Scientist: The target is a DUF6894 family protein from Hyphomicrobiales, possibly a single domain of it: MPRYKFHVYDGRSDVRPDEEELPDADAARREGIRRAGATLVLDAQILRPDTEWRLEVKDERGLVLYRMDFSITASSAVAR

The starting antibody Fv, numbered sequentially along each chain, is: VH: DVQLQESGPGLVKPSQSLSLTCSVTGYSIEMPGKSNWIRQFPGNKLEWMGYISYTGTTNYNPSLKNRVSITRDTSKNQFFLKLNSVTAEDTARYYCTRRFFNREYWGQGTLVTVSA VL: DIVMTQSQKFMSTSVGDRVSITCKASQNIGNDLAWYQQKPGQSPKLLIYSASSRATGVPDRFTGSGSGTDFTLTINNMKSEDLADYFCQQDLSNSYTFGAGTKLELK

Predicted starting complex, target first:
């Protein structure tokens, strides 16, 4: 089965990539979503407004197949 | 805090099966991640044995593929190693680990001696 | 299988020194390389991943460099708490092979 890599970029240094052998790119996309959700849950206390956050799903050659972005935009009611 | 603890018999006879348990606290093994077994031989050489992912999918070191099985019990938050047909060459310290991106946790390891 | 070679089994050093530990892969692994530190009586601890990225809590005196087949872990201003075994591991393939380790010792 093909191998896929999952890279998170969270506005700090590079995060150690995760990987899995999966049947196809559609499966890799779904796994990317699950890993993105889990990371956001685990990092909820450290993610701030204006943090650039994304997860990239890559094939084993490094080609980006999917990019998933998450952003937090603060209204003027909370901005200082 | 996340903790991993290995448990099981420290002595196994040749030709029998080695069975170990990794108990995980502070982190659900149903969250994304890989639950691994790694062993360290006398003389310090490290060998990755395999993992079970949070979906239940397994991946094994090809050199051990016919002898190793890794399973889990999510209700107890535990995962298990079984190694069949052991010999003295399987004498090692066995570690369980859990990895998800930058989150990597190791147990203290448990010594297993294979001897008649 | 990808063989990871750490040609120096032992290295003698002194506090304050700059120490370089090498690791060679039998084939191109890009930057899919990790370094682990293991102190006596402890489990291995991730030190460097992706060849050059420091794990959380790792002091900046530890630097990783290299790509492809030749990799180096450098300890600047060596401290007594850095006396340990150091292992490289390839993260590219299914066997996730470790090097045999390099032990740092005091002169």
């Amino acid at each position: 089965m093909p191998r896929y890599k999952f890279h998170v970029y969270d506005g700090r240094s590079d995060v150690r990539p995760d990987e899995e052998e999966l049947p196809d790119a559609d499966a890799a996309r779904r796994e990317g979503i699950r890993r993105a959700g889990a990371t956001l849950v685990l990092d909820a206390q450290i993610l701030r407004p204006d943090t650039e956050w994304r997860l990239e799903v890559k094939d084993e050659r490094g080609l980006v197949l999917y990019r998933m972005d998450f952003s937090i935009t603060a209204s003027s009611a909370v901005a200082r | 805090d996340v903790q991993l603890q290995e448990s099981g018999p420290g002595l196994v006879k040749p030709s029998q099966s080695l069975s170990l348990t990794c108990s995980v606290t502070g982190y659900s093994i149903e969250m994304p991640g890989k639950s691994n077994w790694i062993r360290q031989f006398p003389g310090n050489k490290l060998e990755w044995m395999g993992y079970i992912s949070y979906t239940g999918t397994t991946n094994y070191n090809p050199s051990l593929k016919n002898r190793v099985s890794i399973t889990r019990d999510t209700s107890k938050n535990q995962f298990f190693l079984k190694l069949n047909s052991v010999t003295a060459e399987d004498t090692a310290r066995y570690y369980c680990t859990r990895r998800f991106f930058n989150r990597e946790y190791w147990g203290q390891g448990t010594l297993v001696t294979v001897s008649a | 299988d990808i063989v990871m070679t750490q040609s120096q089994k032992f290295m003698s050093t002194s506090v304050g020194d700059r120490v370089s530990i090498t690791c060679k892969a039998s084939q191109n692994i890009g930057n899919d390389l990790a370094w682990y530190q293991q102190k006596p009586g402890q489990s291995p601890k991730l030190l460097i991943y992706s060849a050059s990225s420091r794990a959380t809590g790792v002091p900046d005196r530890f630097t990783g460099s290299g790509s492809g087949t030749d990799f180096t872990l450098t300890i600047n201003n060596m401290k007594s708490e850095d006396l340990a075994d150091y292992f490289c591991q390839q993260d590219l393939s299914n066997s996730y092979t470790f090097g045999a380790g390099t032990k740092l010792e005091l002169k």

Colleague: All the structures and outcomes here are a model's predictions, plausible but unverified by measurement.

Scientist: Is the variant with heavy-chain Y27N+T57I and light-chain Y49V predicted to be a weaker or stronger partner for the target?

Colleague: Stronger, it appears, and it becomes the template. In CDR-H2, Ile57 packs against target Glu20, where threonine had no steady contact. Asn27 in CDR-H1 largely gives up tyrosine's contact with target Leu42. Light-chain framework Val49 keeps target Arg16 but lets go of Asp14 and Val15. Elsewhere, heavy-chain Lys34 gains a salt bridge to target Asp18, while light-chain Asp32 loses one to target Lys5. The fit may be readjusting as a whole, so no single substitution gets the credit.

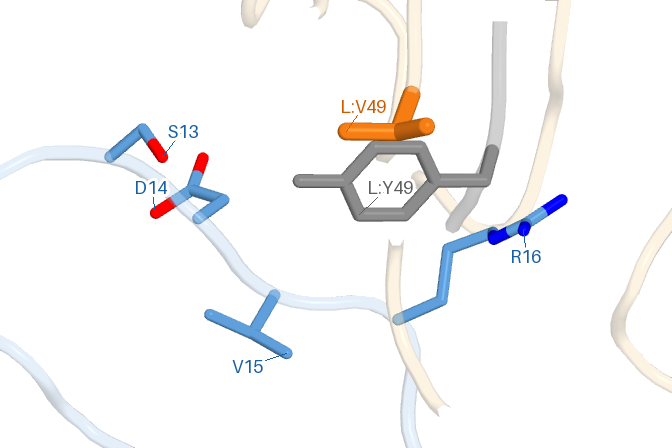
Light-chain Y49V beside target Asp14, Val15 and Arg16, with the old side chain gray, the new one orange and target residues blue. In every panel, a dashed line is a polar contact in that particular model; the discussion ignores those that don't recur across predictions.

Scientist: Say what heavy-chain F101M+R103Y does to the modelled interaction.

Colleague: It loosens it greatly, so the template stays. Both positions are in CDR-H3. Phe101 nestles among target Phe6, Val8, Val15, Pro17, Asp18 and Arg35, whereas flexible methionine reaches only Phe6, Val8 and Asp18. Tyr103 trades arginine's salt bridge to target Asp43 for a neutral hydrogen bond. Either loss could matter.

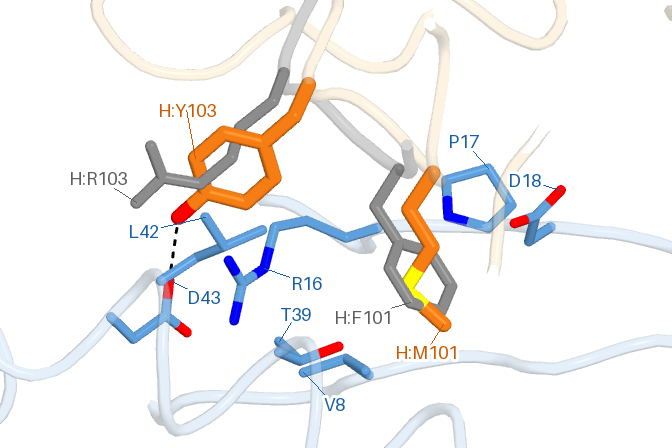
Heavy-chain F101M+R103Y with target Val8, Pro17, Asp18, Leu42 and Asp43.

Scientist: True or false: heavy-chain F101E with light-chain S53K strengthens predicted binding.

Colleague: False; predicted binding gets much weaker. Glu101 hydrogen-bonds to target Thr39 but keeps only Val15 from the ring's packing partners. A carboxylate probably suits that partly hydrophobic pocket poorly. Lys53 in CDR-L2 replaces serine's hydrogen bonds to target Asp14 with a salt bridge, which doesn't rescue the pair.

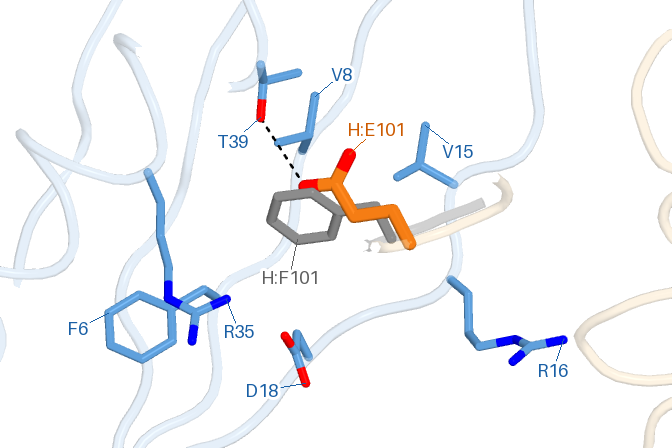
Heavy-chain F101E with target Phe6, Val8, Val15, Arg35 and Thr39.

Scientist: Does heavy-chain T55K+R99W make a weaker or stronger partner in the model?

Colleague: Much weaker, it appears. Lys55 in CDR-H2 forms salt bridges with target Glu20 and Glu31, which threonine only grazed, but heavy-chain Ser53 and Ile57 lose their hold on Glu20. In CDR-H3, Arg99 packed against target Arg16 despite their like charges, and tryptophan finds no steady contact. The new charge pairs may simply displace useful contacts.

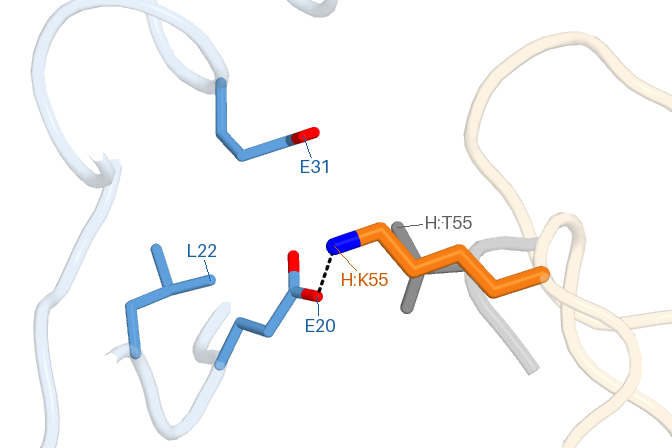
Heavy-chain T55K with target Glu20, Leu22 and Glu31.

Scientist: What does heavy-chain I57E with light-chain S52L do to the predicted interaction?

Colleague: It loosens it. Glu57 puts a negative charge beside target Glu20, where isoleucine packed, so repulsion is a plausible cause. Leu52 in CDR-L2 loses only serine's faint contact with target Asp14.

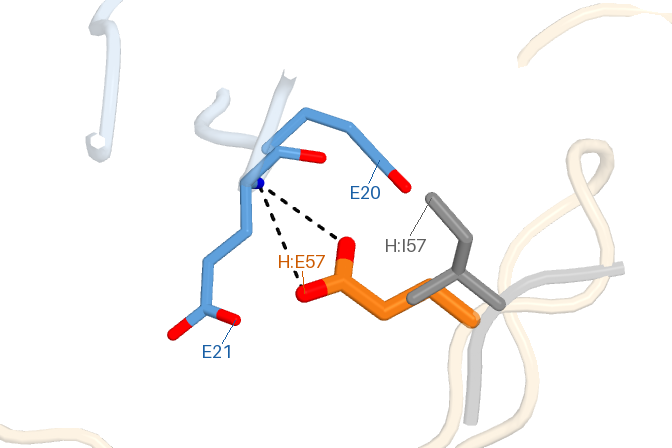
Heavy-chain I57E with target Glu20 and Glu21.

Scientist: True or false: light-chain S50R+L92A improves computed binding.

Colleague: True, computed binding improves, and this becomes the template. Ser50 in CDR-L2 packed only against target Asp14. Arginine forms a salt bridge there and lays its long side chain along Val15, Arg16 and Pro17, though light-chain Ser53 loses a hydrogen bond to Asp14. Ala92 in CDR-L3 sheds only marginal contacts with target Lys5 and Glu19. Arg50 is the likelier contributor, but this round doesn't isolate it.

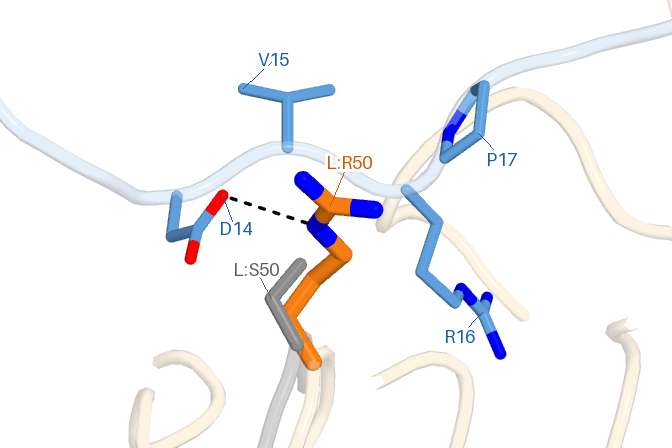
Light-chain S50R with target Asp14, Val15, Arg16 and Pro17.

Scientist: Is heavy-chain I57L with light-chain N94Q expected to give a weaker or stronger partner?

Colleague: Apparently neither, so the template keeps Ile57 and Asn94. Leu57 preserves the packing on target Glu20 and also reaches Met1. Gln94 in CDR-L3 still packs on target Arg3 and adds hydrogen bonds to Arg3 and Glu19. These conservative substitutions seem tolerated, but the extra contacts bring no evident gain.

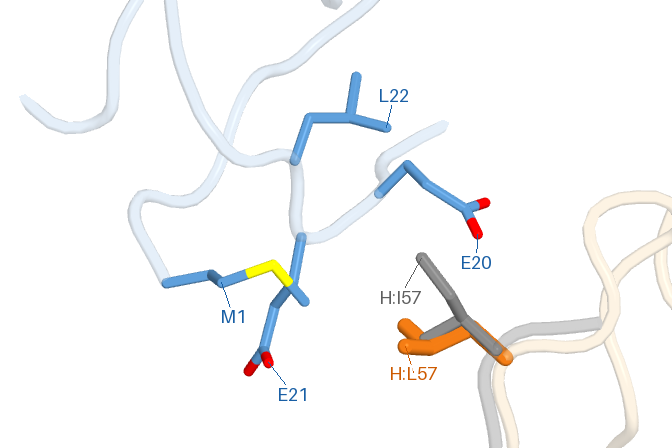
Heavy-chain I57L with target Met1 and Glu20.

Scientist: Say what heavy-chain F100N with light-chain V49N does to the modelled interaction.

Colleague: It loosens it severely. In the template, Phe100 of CDR-H3 lies against Arg35, Ala38 and Leu42 on the target's helix, and Val49 packs on target Arg16. Both become small and polar, which presumably costs that packing. The model can't place this variant reliably, so its new contacts are unknown.

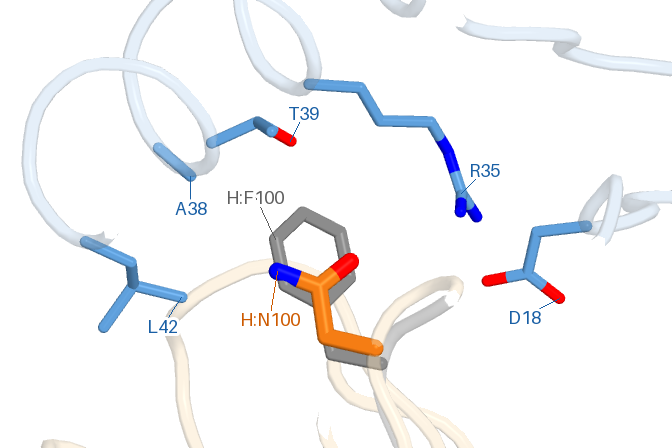
Heavy-chain F100N with target Arg35, Ala38 and Leu42.

Scientist: True or false: heavy-chain I57T+F100H with light-chain R50S strengthens predicted binding.

Colleague: False; it is predicted to get far weaker. His100 hydrogen-bonds to target Thr39 but loses phenylalanine's packing on the helix. Thr57 and Ser50 restore the starting residues: threonine only brushes target Glu20, and serine gives up the salt bridge to target Asp14 and most of the packing on that loop.

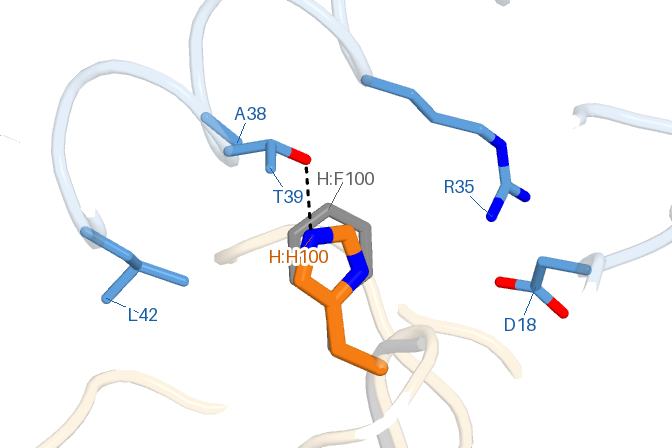
Heavy-chain F100H with target Arg35, Ala38, Thr39 and Leu42.

Scientist: And heavy-chain F100H with light-chain R50S, leaving Ile57 in place: weaker or stronger in the model?

Colleague: Far weaker than the template, it appears, so the previous drop doesn't require I57T. His100 makes only glancing contact with target Asp18, Arg35, Thr39 and Leu42, and Ser50 again skims the loop. Histidine is aromatic, but perhaps too small and polar to replace phenylalanine. Its effect remains mixed with the loss of Arg50.

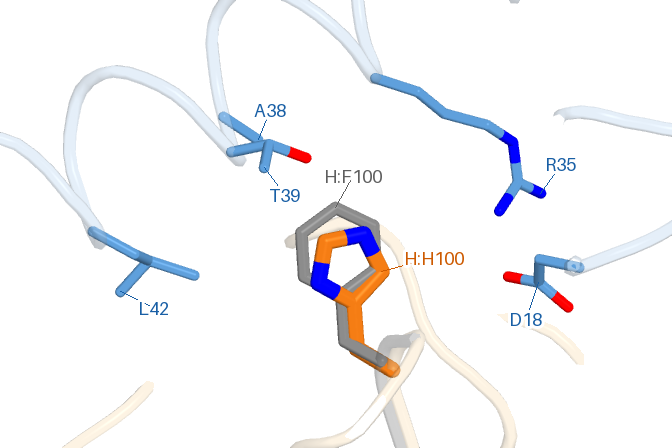
Heavy-chain F100H with target Asp18, Arg35, Thr39 and Leu42.

Scientist: What does heavy-chain F100D+N102T with light-chain R50S do to the computed interaction?

Colleague: It loosens it drastically, leaving no trustworthy arrangement to inspect. In the template, Asn102 of CDR-H3 hydrogen-bonds to the backbone of target Asp14 and Arg16 and packs on Val15. Shorter, branched threonine may not manage that. The variant also removes Arg50 from the same loop and puts a charge where Phe100 met the helix.

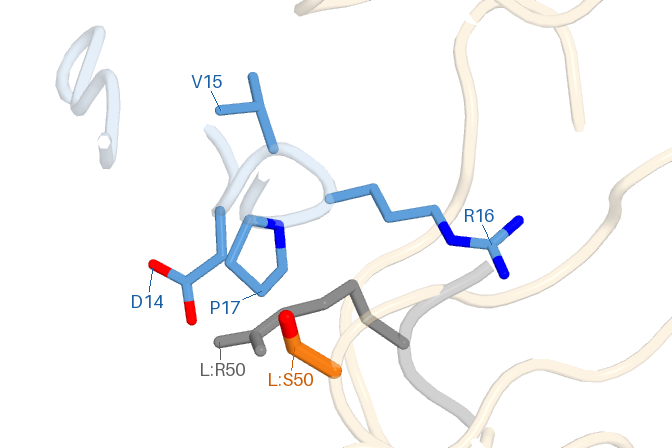
Light-chain R50S with target Asp14, Val15, Arg16 and Pro17.

Scientist: True or false: heavy-chain R99N+F100Y+N102A improves modelled binding.

Colleague: False; modelled binding gets much weaker, and the placement is too uncertain to give new contacts. Ala102 has no amide to offer the target's backbone, and Asn99 lacks the long side chain that lay against target Arg16. Tyrosine keeps the ring at position 100 and adds a hydroxyl, but it can't be judged alone here.

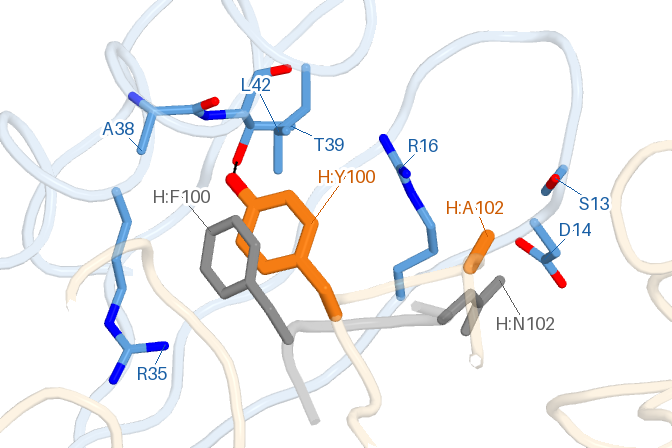
Heavy-chain F100Y+N102A with target Asp14, Arg16, Arg35, Ala38 and Leu42.

Scientist: Is the variant with heavy-chain Y54Q+F101L and light-chain S93A a weaker or stronger predicted partner?

Colleague: Much weaker, it appears. Leu101 keeps target Val8, Val15 and the backbone hydrogen bond to Arg16, but loses Phe6, Pro17, Asp18 and Arg35. Hydrophobicity alone seems insufficient there. Gln54 in CDR-H2 retains tyrosine's hydrogen bond to target Glu31 without its packing on target Arg34. Ala93 in CDR-L3 drops a faint contact with target Glu19.

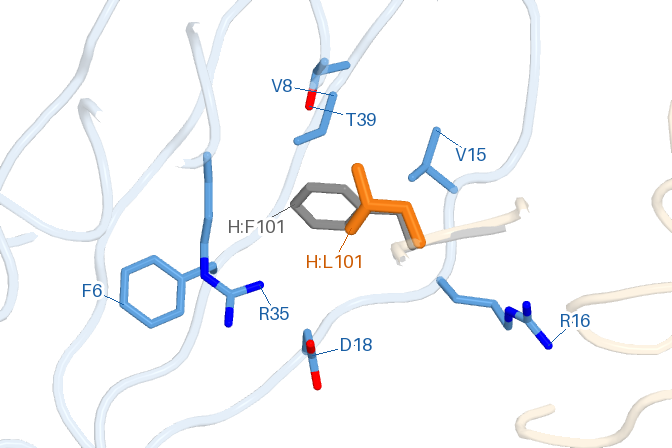
Heavy-chain F101L with target Phe6, Val8, Val15, Asp18 and Arg35.

Scientist: Say what heavy-chain F101V+N102Y does to the predicted interaction.

Colleague: It loosens it sharply, and no dependable pose emerges. Valine is probably too short to fill the pocket around Phe101, while bulky tyrosine may not fit where Asn102 met the backbone of target Asp14 and Arg16. Both explanations rest on the template's contacts alone.

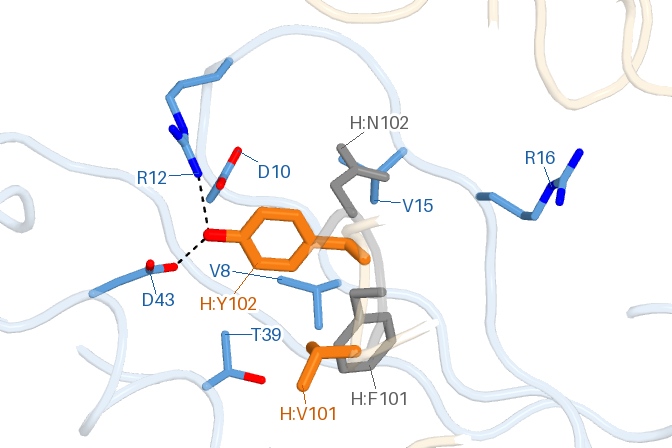
Heavy-chain F101V+N102Y with target Val8, Val15, Arg16 and Thr39.

Scientist: True or false: heavy-chain F101I+E104D with light-chain S53A strengthens computed binding.

Colleague: False; computed binding gets far weaker, again with an unresolved placement. Isoleucine lacks the broad, flat ring of Phe101. Glu104 in CDR-H3 forms a salt bridge with target Arg16 in the template, and aspartate keeps the charge but may fall short. Ala53 also trims a side chain that packed on target Asp14.

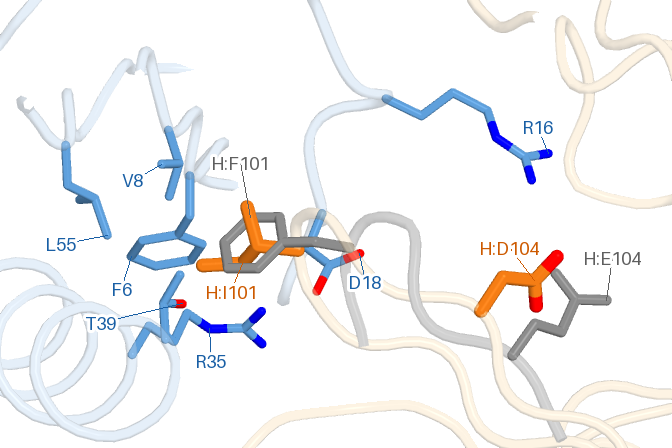
Heavy-chain F101I+E104D with target Phe6, Val8, Arg16, Asp18 and Arg35.

Scientist: Does heavy-chain I57N+N102T with light-chain R50S give a weaker or stronger partner in the model?

Colleague: Much weaker, it appears. Asn57 loses target Glu20. Thr102 loses the backbone hydrogen bonds and only grazes target Arg16, while Ser50 just brushes Pro17. Even the unchanged heavy-chain Phe101 lets go of target Val15 and Arg16, suggesting that the contacts along this loop support one another.

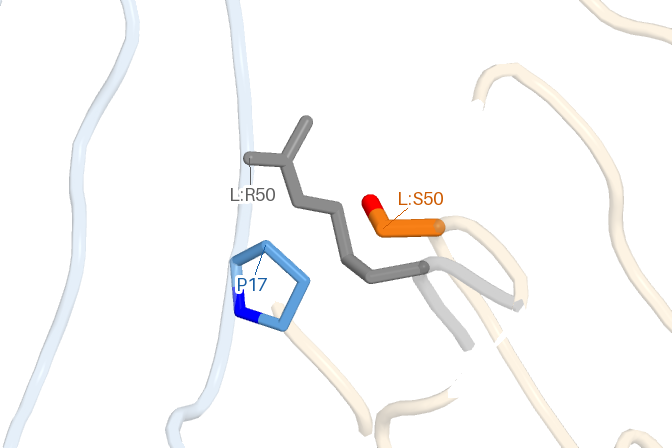
Light-chain R50S with target Pro17, the old binder laid onto the new pose.

Scientist: What does heavy-chain K34N+R103F do to the modelled interaction?

Colleague: It loosens it greatly. Lys34 in CDR-H1 formed a salt bridge with target Asp18 and hydrogen-bonded to the backbone of Glu19, despite lying near target Arg35. Asparagine makes no steady contact. Phe103 packs on target Leu42 and Asp43, but lacks arginine's salt bridge to Asp43 and its hydrogen bond to the Leu42 backbone. Packing seems a poor trade for those polar links.

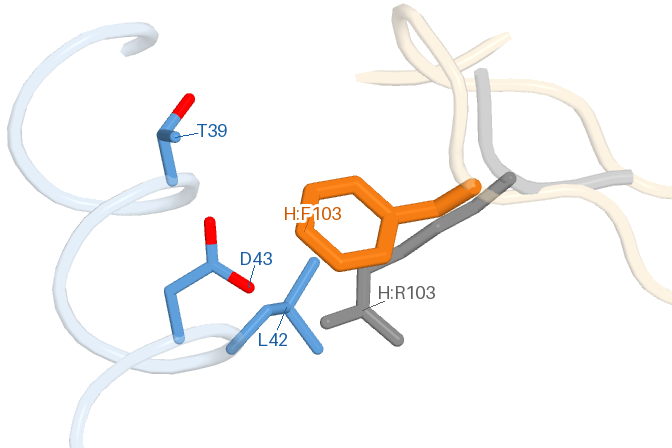
Heavy-chain R103F with target Thr39, Leu42 and Asp43.

Scientist: True or false: heavy-chain K34R+R103Y improves predicted binding.

Colleague: False; predicted binding gets weaker, though less so than in the previous round. Heavy-chain Arg34 keeps the charge, yet loses target Asp18 and scarcely meets Glu19, so shape probably matters too. Tyr103 keeps the packing and backbone hydrogen bond with target Leu42, and hydrogen-bonds to Asp43 in place of the salt bridge. Those polar contacts may soften the loss.

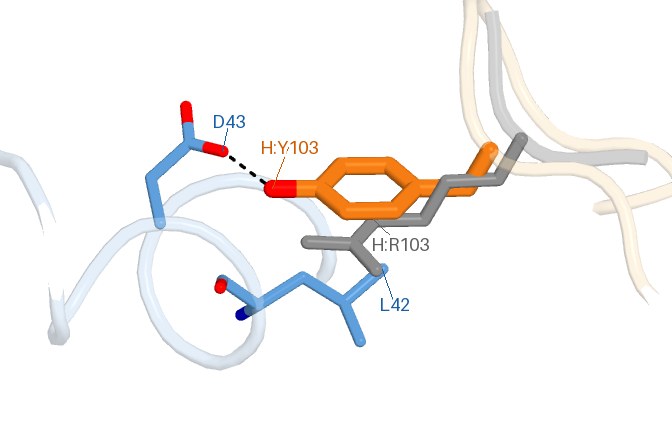
Heavy-chain R103Y with target Leu42 and Asp43.

Scientist: Which design comes out best overall?

Colleague: The template from round six, carrying heavy-chain Y27N+T57I and light-chain Y49V+S50R+L92A. It is predicted to bind far better than the start, with a confidently modelled interface. Its sequence is: VH: DVQLQESGPGLVKPSQSLSLTCSVTGNSIEMPGKSNWIRQFPGNKLEWMGYISYTGITNYNPSLKNRVSITRDTSKNQFFLKLNSVTAEDTARYYCTRRFFNREYWGQGTLVTVSA VL: DIVMTQSQKFMSTSVGDRVSITCKASQNIGNDLAWYQQKPGQSPKLLIVRASSRATGVPDRFTGSGSGTDFTLTINNMKSEDLADYFCQQDASNSYTFGAGTKLELK

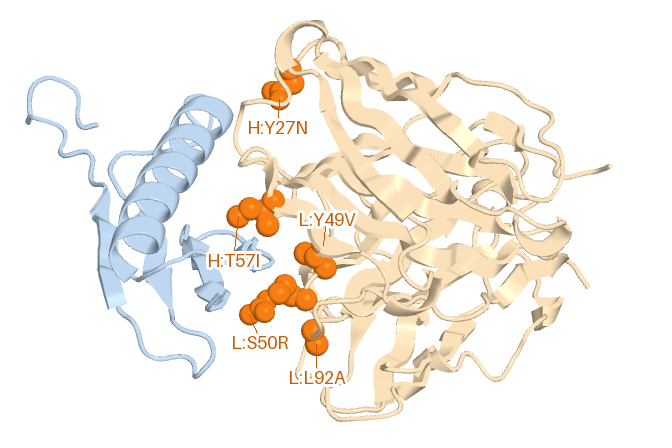
The whole final complex, with the target pale blue, the binder pale orange and side chains that differ from the start as orange spheres.

Scientist: What does this target want from a binder?

Colleague: The predictions favor a CDR-H3 built around heavy-chain Phe100, lying on the target's helix, and Phe101, filling the pocket by target Phe6, Val8 and Val15. Every variant replacing either fares far worse, although each carries other substitutions too.

Along the target loop from Asp14 to Pro17, they favor heavy-chain Asn102 for backbone hydrogen bonds, heavy-chain Arg99 and light-chain Val49 for packing, and long charged side chains: light-chain Arg50 for target Asp14 and heavy-chain Glu104 for target Arg16.

Elsewhere on the heavy chain, they favor Lys34 facing target Asp18, Arg103 facing target Asp43, Tyr54 against the helix, and isoleucine or leucine at position 57 against target Glu20.

They argue against replacing the phenylalanines with aliphatic, polar or charged side chains, placing an acid beside target Glu20, and giving up established packing for a new hydrogen bond or salt bridge.